Fitting a nanobody to a phage tail assembly protein

The nanobody covered a mostly helical surface of its target, a phage tail assembly protein from a marine sediment metagenome. Hydrophobic side chains lay there among arginines and acidic residues. All structures and binding outcomes below came from calculation, not experiment.

Target sequence: MEEIESKVPKLEIDAKNRIVEQTKEIPLIVNGKKTMITIRKLSTGVRNKIRSECSKTTILGGQPQVKVDELEIQEKILAKAIVKAPFEISVEGIKSLPCEVTDYIFEAYTLFAEPTLKKNLE

Starting nanobody: QVQLVESGGGSAQPGGSLRLSCAVSGSSFFSFLMGWFRQAPGKQRELVARISRSGKKKNYADSVKGRFTISRDNGWNTVYLQSNSLKPEDSAVYYCNVGVFNFGNFLFEVYWGQGTQVTVSS

In silico complex, binder last:
């Protein structure tokens, strides 16, 4: 029973019944200085659009098969999830980042977007 | 499917050392938080150590600090636990886990290994 209650997701709405955008700041060292990047949770619609854009269904041996471009997914997620950063916020800007920076931001986004996942890892 | 295989368990004398390994295999995933847990008979599973994808954020249970070191190799999707100065109280089944983003279904998933026994003689 307690396990079921801990899995109940939370939604924040304001006094006018509008969905409150959830954001988080994460640090990045830029030219020796701590700079804050702002990330947000993505809506279901944005996530579904990214999935659709990065998935290709082909027929092989009479069977449908779904192929995804993993790097494109990561890049598009970050391009939509980053709200404020000291670099160009676009797929092209993300592509220009060192891999360890991209992975760091993506890990932070993933844990922010799925907080029950972090709890399951504690 | 993502699978975790632990190795490196066994018997040790008090003050001895063991190095546990956990390899994550499968397709189309981005791994982030990885960890080691342990469970002694009649006790609840407890966190032993956790490590971020970058390796820069590590957390340890107080009972193992200074004795155990967690590390990871992202090229092989493997997490390690170097367990030094072993005590009889460290005897347990040790489990690894990993949080992943599954690129195929856009799900956040947690996977657990089947466990490896560590026995420290009293």
């Amino acid at each position: 029973m307690e396990e079921i209650e801990s899995k109940v997701p939370k939604l924040e709405i304001d006094a006018k019944n509008r969905i409150v955008e959830q954001t988080k700041e994460i640090p990045l060292i830029v030219n020796g200085k701590k700079t804050m990047i702002t990330i947000r949770k993505l809506s279901t619609g944005v996530r579904n659009k990214i999935r659709s854009e990065c998935s290709k269904t082909t027929i092989l041996g009479g069977q449908p098969q779904v192929k995804v471009d993993e790097l494109e997914i990561q890049e598009k997620i970050l391009a939509k999830a980053i709200v404020k950063a000291p670099f160009e916020i676009s797929v092209e800007g993300i592509k220009s980042l060192p891999c360890e920076v991209t992975d760091y931001i993506f890990e932070a986004y993933t844990l922010f977007a799925e907080p029950t996942l972090k709890k399951n890892l504690e | 499917q993502v699978q975790l295989v632990e190795s490196g368990g066994g018997s040790a004398q008090p003050g001895g050392s063991l190095r546990l390994s956990c390899a994550v295999s499968g397709s189309s995933f981005f791994s982030f938080l990885m960890g080691w847990f342990r469970q002694a008979p009649g006790k609840q599973r407890e966190l032993v150590a956790r490590i971020s994808r970058s390796g820069k954020k590590k957390n340890y249970a107080d009972s193992v600090k200074g004795r155990f070191t967690i590390s990871r190799d992202n090229g092989w999707n493997t997490v390690y636990l170097q367990s030094n100065s072993l005590k009889p109280e460290d005897s347990a089944v040790y489990y690894c886990n990993v949080g992943v983003f599954n690129f195929g279904n856009f799900l956040f998933e947690v996977y657990w290994g089947q466990g490896t026994q560590v026995t420290v003689s009293s």

Residues are numbered sequentially along each chain, not by an antibody scheme, and all mutations were in the binder. Its CDR3 loop reached from target R47 and I73 to L121, while CDR1 and CDR2 met the helix carrying target D103 and E107. Each trial began from the best design so far, the incumbent.

1. The mutation was F to V at position 32, in CDR1, where phenylalanine touched target E107, T110, L111, L117 and L121. With this change, the incumbent was predicted to be outperformed, and the variant replaced it. Valine kept only target T110 and L111, while binder L33 gained target K118. The smaller side chain may have let its neighbours settle more comfortably.

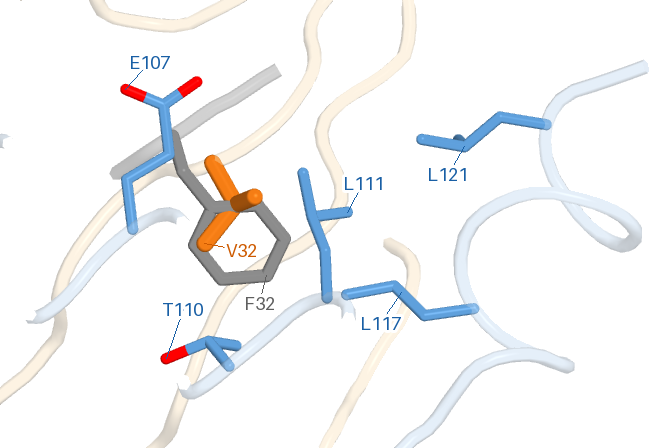
F to V at position 32 beside target E107, T110, L111, L117 and L121, with the old side chain gray, the new orange and the target's residues blue. Throughout, dashed lines are the polar contacts of just the one model drawn; some don't hold up in repeat predictions, and the text doesn't count them.

2. This trial combined S to T at position 54, G to N at 99 and V to D at 110. Serine grazed target E107, glycine grazed target L117 and L121, and valine rested on L121. Benchmarked against the incumbent, the variant ranked far lower for predicted binding. Threonine hydrogen-bonded to target E107, but neither other new residue held a steady contact. Polar groups probably suited the leucine patch poorly, though no mutation was isolated.

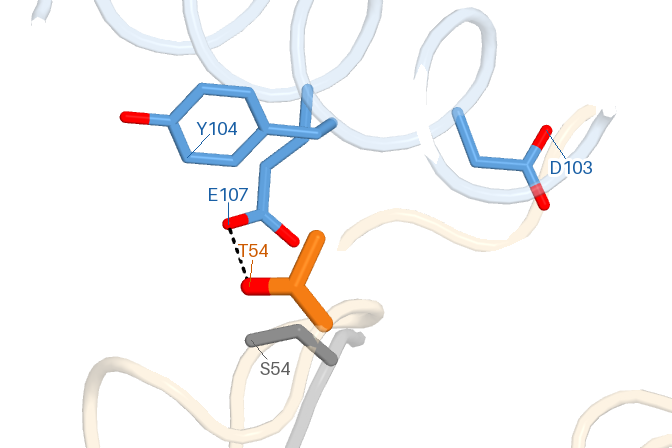
S to T at position 54 beside target D103, Y104 and E107.

3. CDR3 received G to R at position 104, N to T at 105 and E to Y at 109. Glycine and asparagine had brushed target R51, glycine also V68, and glutamate target L117. Against the incumbent, modelled binding was stronger, and all three were kept. Arginine lay against target V68 and hydrogen-bonded to target R51 and the V66 backbone, while the other two stayed peripheral. No single mutation could be credited.

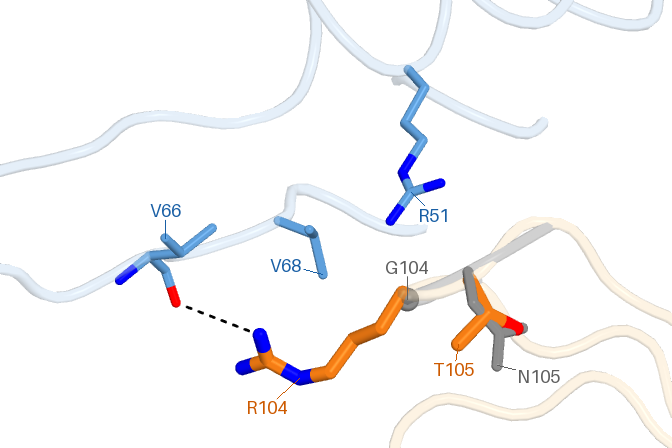
G to R at position 104 and N to T at 105 beside target R51, V66 and V68.

4. F to W at position 103 enlarged a CDR3 ring lying among target E70, I73, Q74 and F106. The mutation was computed to be highly unfavorable for binding. Tryptophan kept those neighbours and added a hydrogen bond to target E70, so the contacts did not explain the loss.

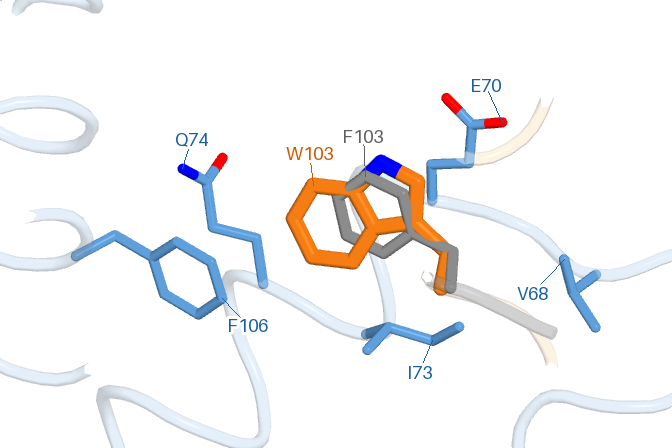
F to W at position 103 beside target E70, I73, Q74 and F106.

5. CDR3 received G to S at position 99 and F to Y at both 101 and 106. Glycine skimmed target L117 and L121; binder F101 touched target I77 and F106; binder F106 touched target R47, I50, R51 and I73. The incumbent was predicted to remain much the better binder. The variant could not be placed reliably on the target. Burying hydroxyls near isoleucines may have been costly, but the effects were inseparable.

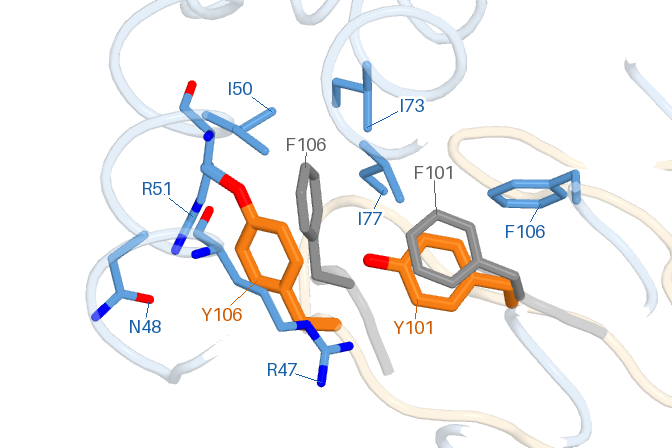
F to Y at positions 101 and 106 beside target R47, I50, R51, I73, I77 and F106.

6. R to H at position 53 replaced a CDR2 residue that formed a salt bridge with target D103 and a backbone hydrogen bond to E107. The variant ranked about level with the incumbent for predicted binding and was not adopted. The bridge vanished, but the backbone bond survived and binder S52 gained a hydrogen bond to target E107, perhaps compensating.

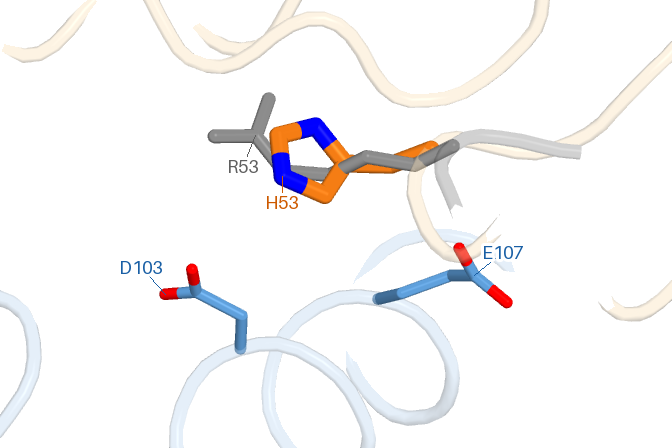
R to H at position 53 beside target D103 and E107.

7. F to R at position 29 altered a CDR1 residue in only glancing contact with target E70. Relative to the incumbent, expected binding was far weaker. No dependable bound arrangement emerged. So slight a contact could hardly explain this; the ring may instead have supported the loop's shape.

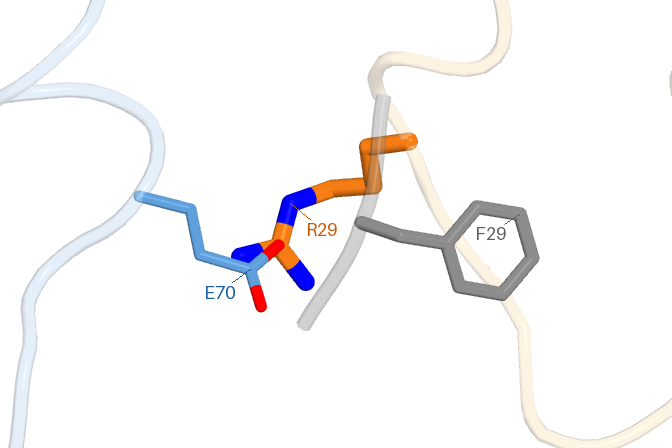
F to R at position 29, laid onto the earlier design's pose beside target E70.

8. F to G at position 108 removed a CDR3 ring resting against target T110 and E114. The mutation was favorable for predicted binding and was carried forward. Glycine made a backbone hydrogen bond to target E114, while binder F101 gained target T110 and binder F106 gained target I77. Less bulk and a freer backbone probably helped the remaining rings seat themselves.

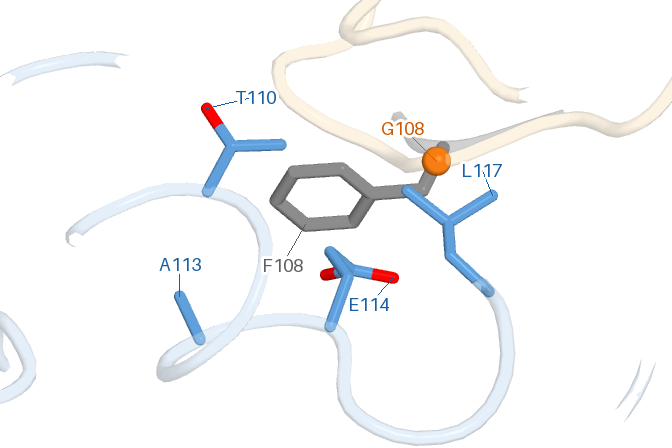
F to G at position 108 beside target T110, A113, E114 and L117.

9. S to T at position 54 was tried alone, at a CDR2 site with a backbone hydrogen bond to target E107. The incumbent was predicted to be roughly matched, and it stayed. Threonine kept that bond, bonded further to E107 and touched target Y104, apparently for little net benefit. This suggested that the other mutations had caused the loss in trial 2.

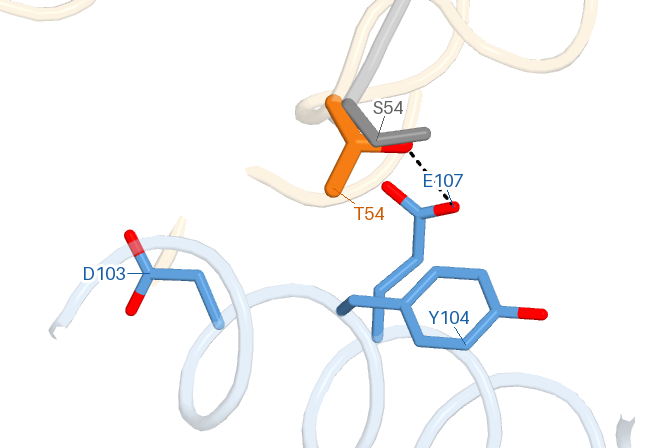
S to T at position 54 near target D103, Y104 and E107.

10. This trial combined F to Y at position 101, R to K at 104 and F to W at 106. The original residues touched, respectively, target I77, F106 and T110; target R51, V66 and V68; and target R47, I50, R51, I73 and I77. The variant ranked below the incumbent for computed binding. Tyrosine exchanged target I77 and F106 for E114, lysine lost arginine's hydrogen bonds, and tryptophan lost target I50. Poorer hydrophobic fit was a plausible cause, though not an isolated one.

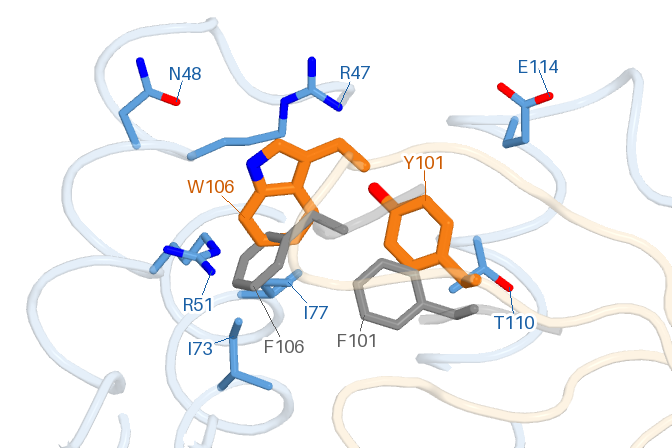
F to Y at position 101 and F to W at 106 beside target R47, R51, I73, I77, T110 and E114.

11. The mutations were S to G at position 28 in CDR1, S to T at 54 and G to R at 108. The old residues made backbone hydrogen bonds to target E70, E107 and E114, respectively. Against the incumbent, predicted binding was far weaker. Glycine kept its bond, threonine did not, and arginine engaged target T110, L111 and E114 through L117. However, binder V32 lost target T110, and binder L33 lost target K118 and L121. The long arginine may have displaced CDR1, although it was not tested alone.

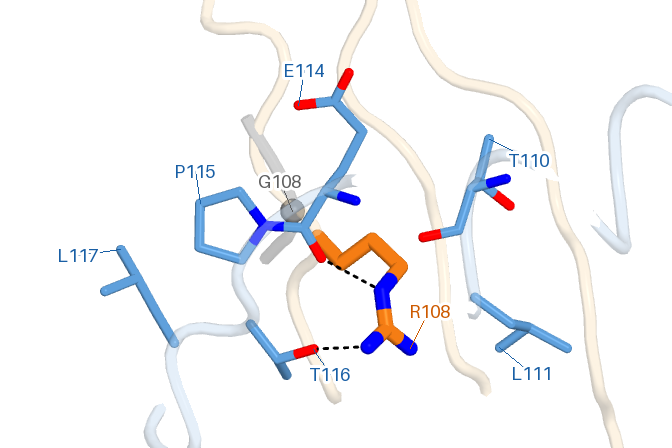
G to R at position 108 beside target T110, L111 and E114 through L117.

12. S to T at position 54 and G to R at 108 were joined by V to D at 110. Serine and glycine bonded to the target as before, and valine touched target N120. The combination was strongly unfavorable for modelled binding. Arginine again engaged target E114 through L117, aspartate made only faint contacts, and binder V32 and L33 again lost partners. Suspicion fell on both arginine and aspartate, without separating them.

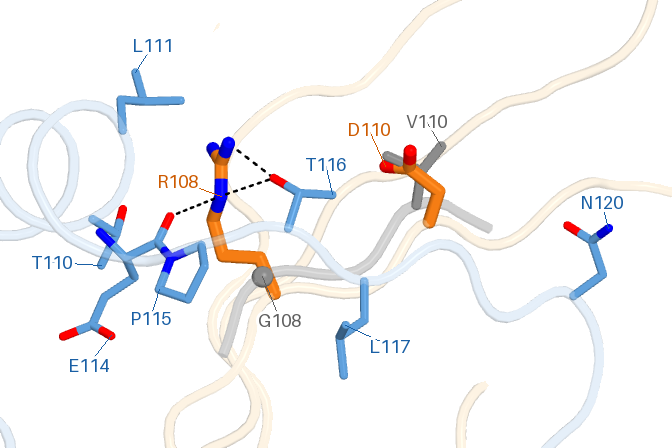
G to R at position 108 and V to D at 110 beside target E114 through L117 and N120.

13. T to S at position 105 trimmed a CDR3 residue that only brushed target R51. The variant was expected to roughly match the incumbent and was not kept. Serine brushed the same residue, suggesting that the methyl group mattered little. Binder K57 also neared the like-charged target K118, without evident cost.

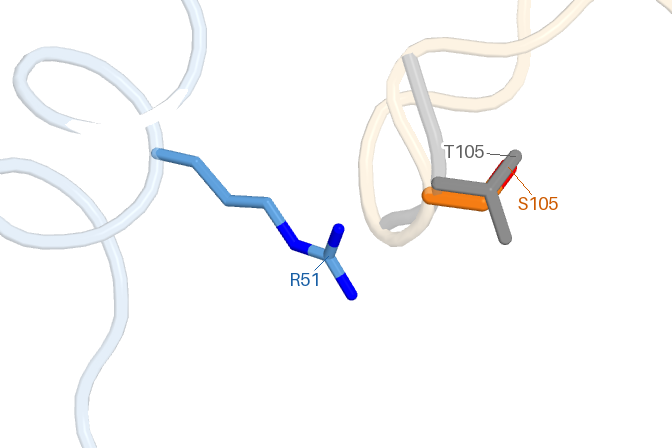
T to S at position 105 beside target R51.

14. R to A at position 104 shortened the residue contacting target R51, V66 and V68. Benchmarked against the incumbent, the variant ranked about equally for predicted binding, so arginine stayed. Alanine retained only a light touch on target R51. Arginine's contacts therefore seemed dispensable here, a caution against crediting them for trial 3.

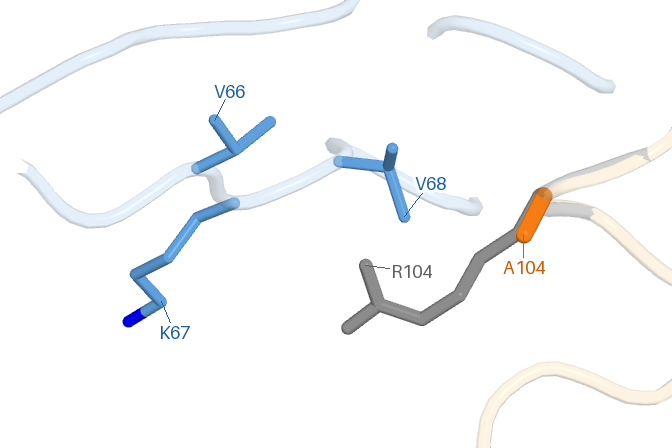
R to A at position 104 beside target V66, K67 and V68.

15. F to R at position 106 replaced the CDR3 ring lying among target R47, I50, R51, I73 and I77. Compared with the incumbent, computed binding was far weaker. The variant found no convincing position on the target. A positive charge probably suited neither the isoleucines nor the flanking arginines.

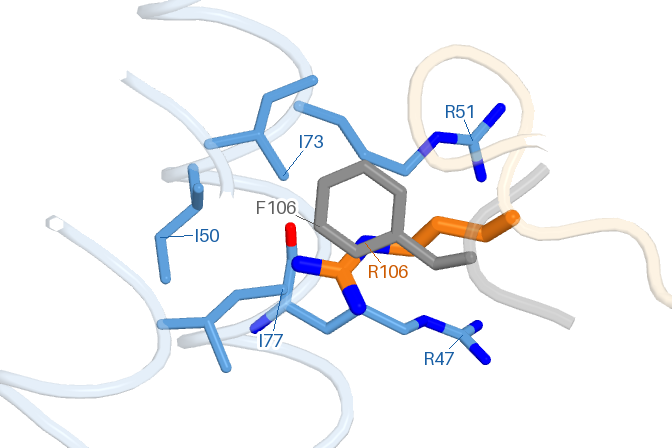
F to R at position 106, laid onto the earlier design's pose beside target R47, I50, R51, I73 and I77.

16. S to E at position 54 changed the CDR2 serine with a backbone hydrogen bond to target E107. The mutation was predicted to be highly unfavorable for binding. Glutamate kept that bond but lay against target E100 and D103, and binder L33, F37 and N97 lost contacts with target K118 or L121. Since neutral threonine had been tolerated, charge repulsion was the likely cause.

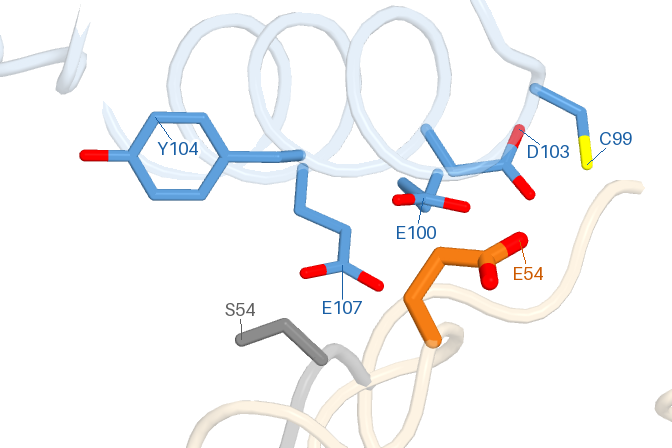
S to E at position 54 beside target E100, D103, Y104 and E107.

The best design overall came from trial 8 and was predicted to bind far better than the start. It carried F to V at position 32, G to R at 104, N to T at 105, F to G at 108 and E to Y at 109.

Final nanobody: QVQLVESGGGSAQPGGSLRLSCAVSGSSFFSVLMGWFRQAPGKQRELVARISRSGKKKNYADSVKGRFTISRDNGWNTVYLQSNSLKPEDSAVYYCNVGVFNFRTFLGYVYWGQGTQVTVSS

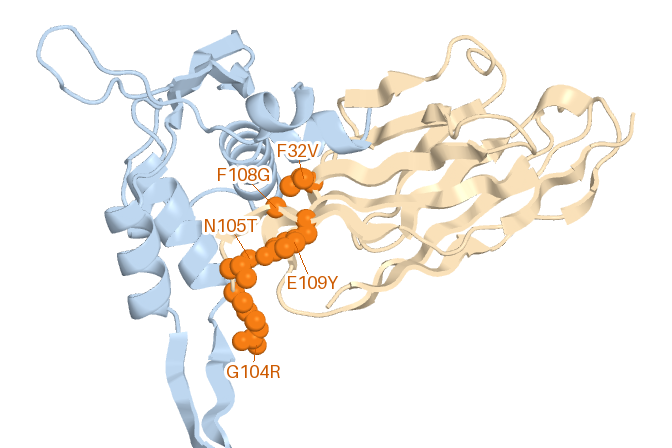
The whole final complex, with the target pale blue, the binder pale orange and side chains that differ from the start as orange spheres.

The predictions favored phenylalanines at binder positions 101, 103 and 106, covering target I50, I73, I77 and F106, together with a compact valine at binder position 32 and glycine at 108. Binder F30, L33 and F37 supplied further hydrophobic contact but were never varied. Position 54 suited a small, neutral side chain facing the target's acids, whereas positions 53, 104 and 105 tolerated smaller replacements. The predictions argued against an acid at 54, arginine at 29 or 106, and tryptophan at 103. On the weaker evidence of combined mutations, they also discouraged polar residues at 99, tyrosine at 101, larger rings at 106, arginine at 108 and aspartate at 110.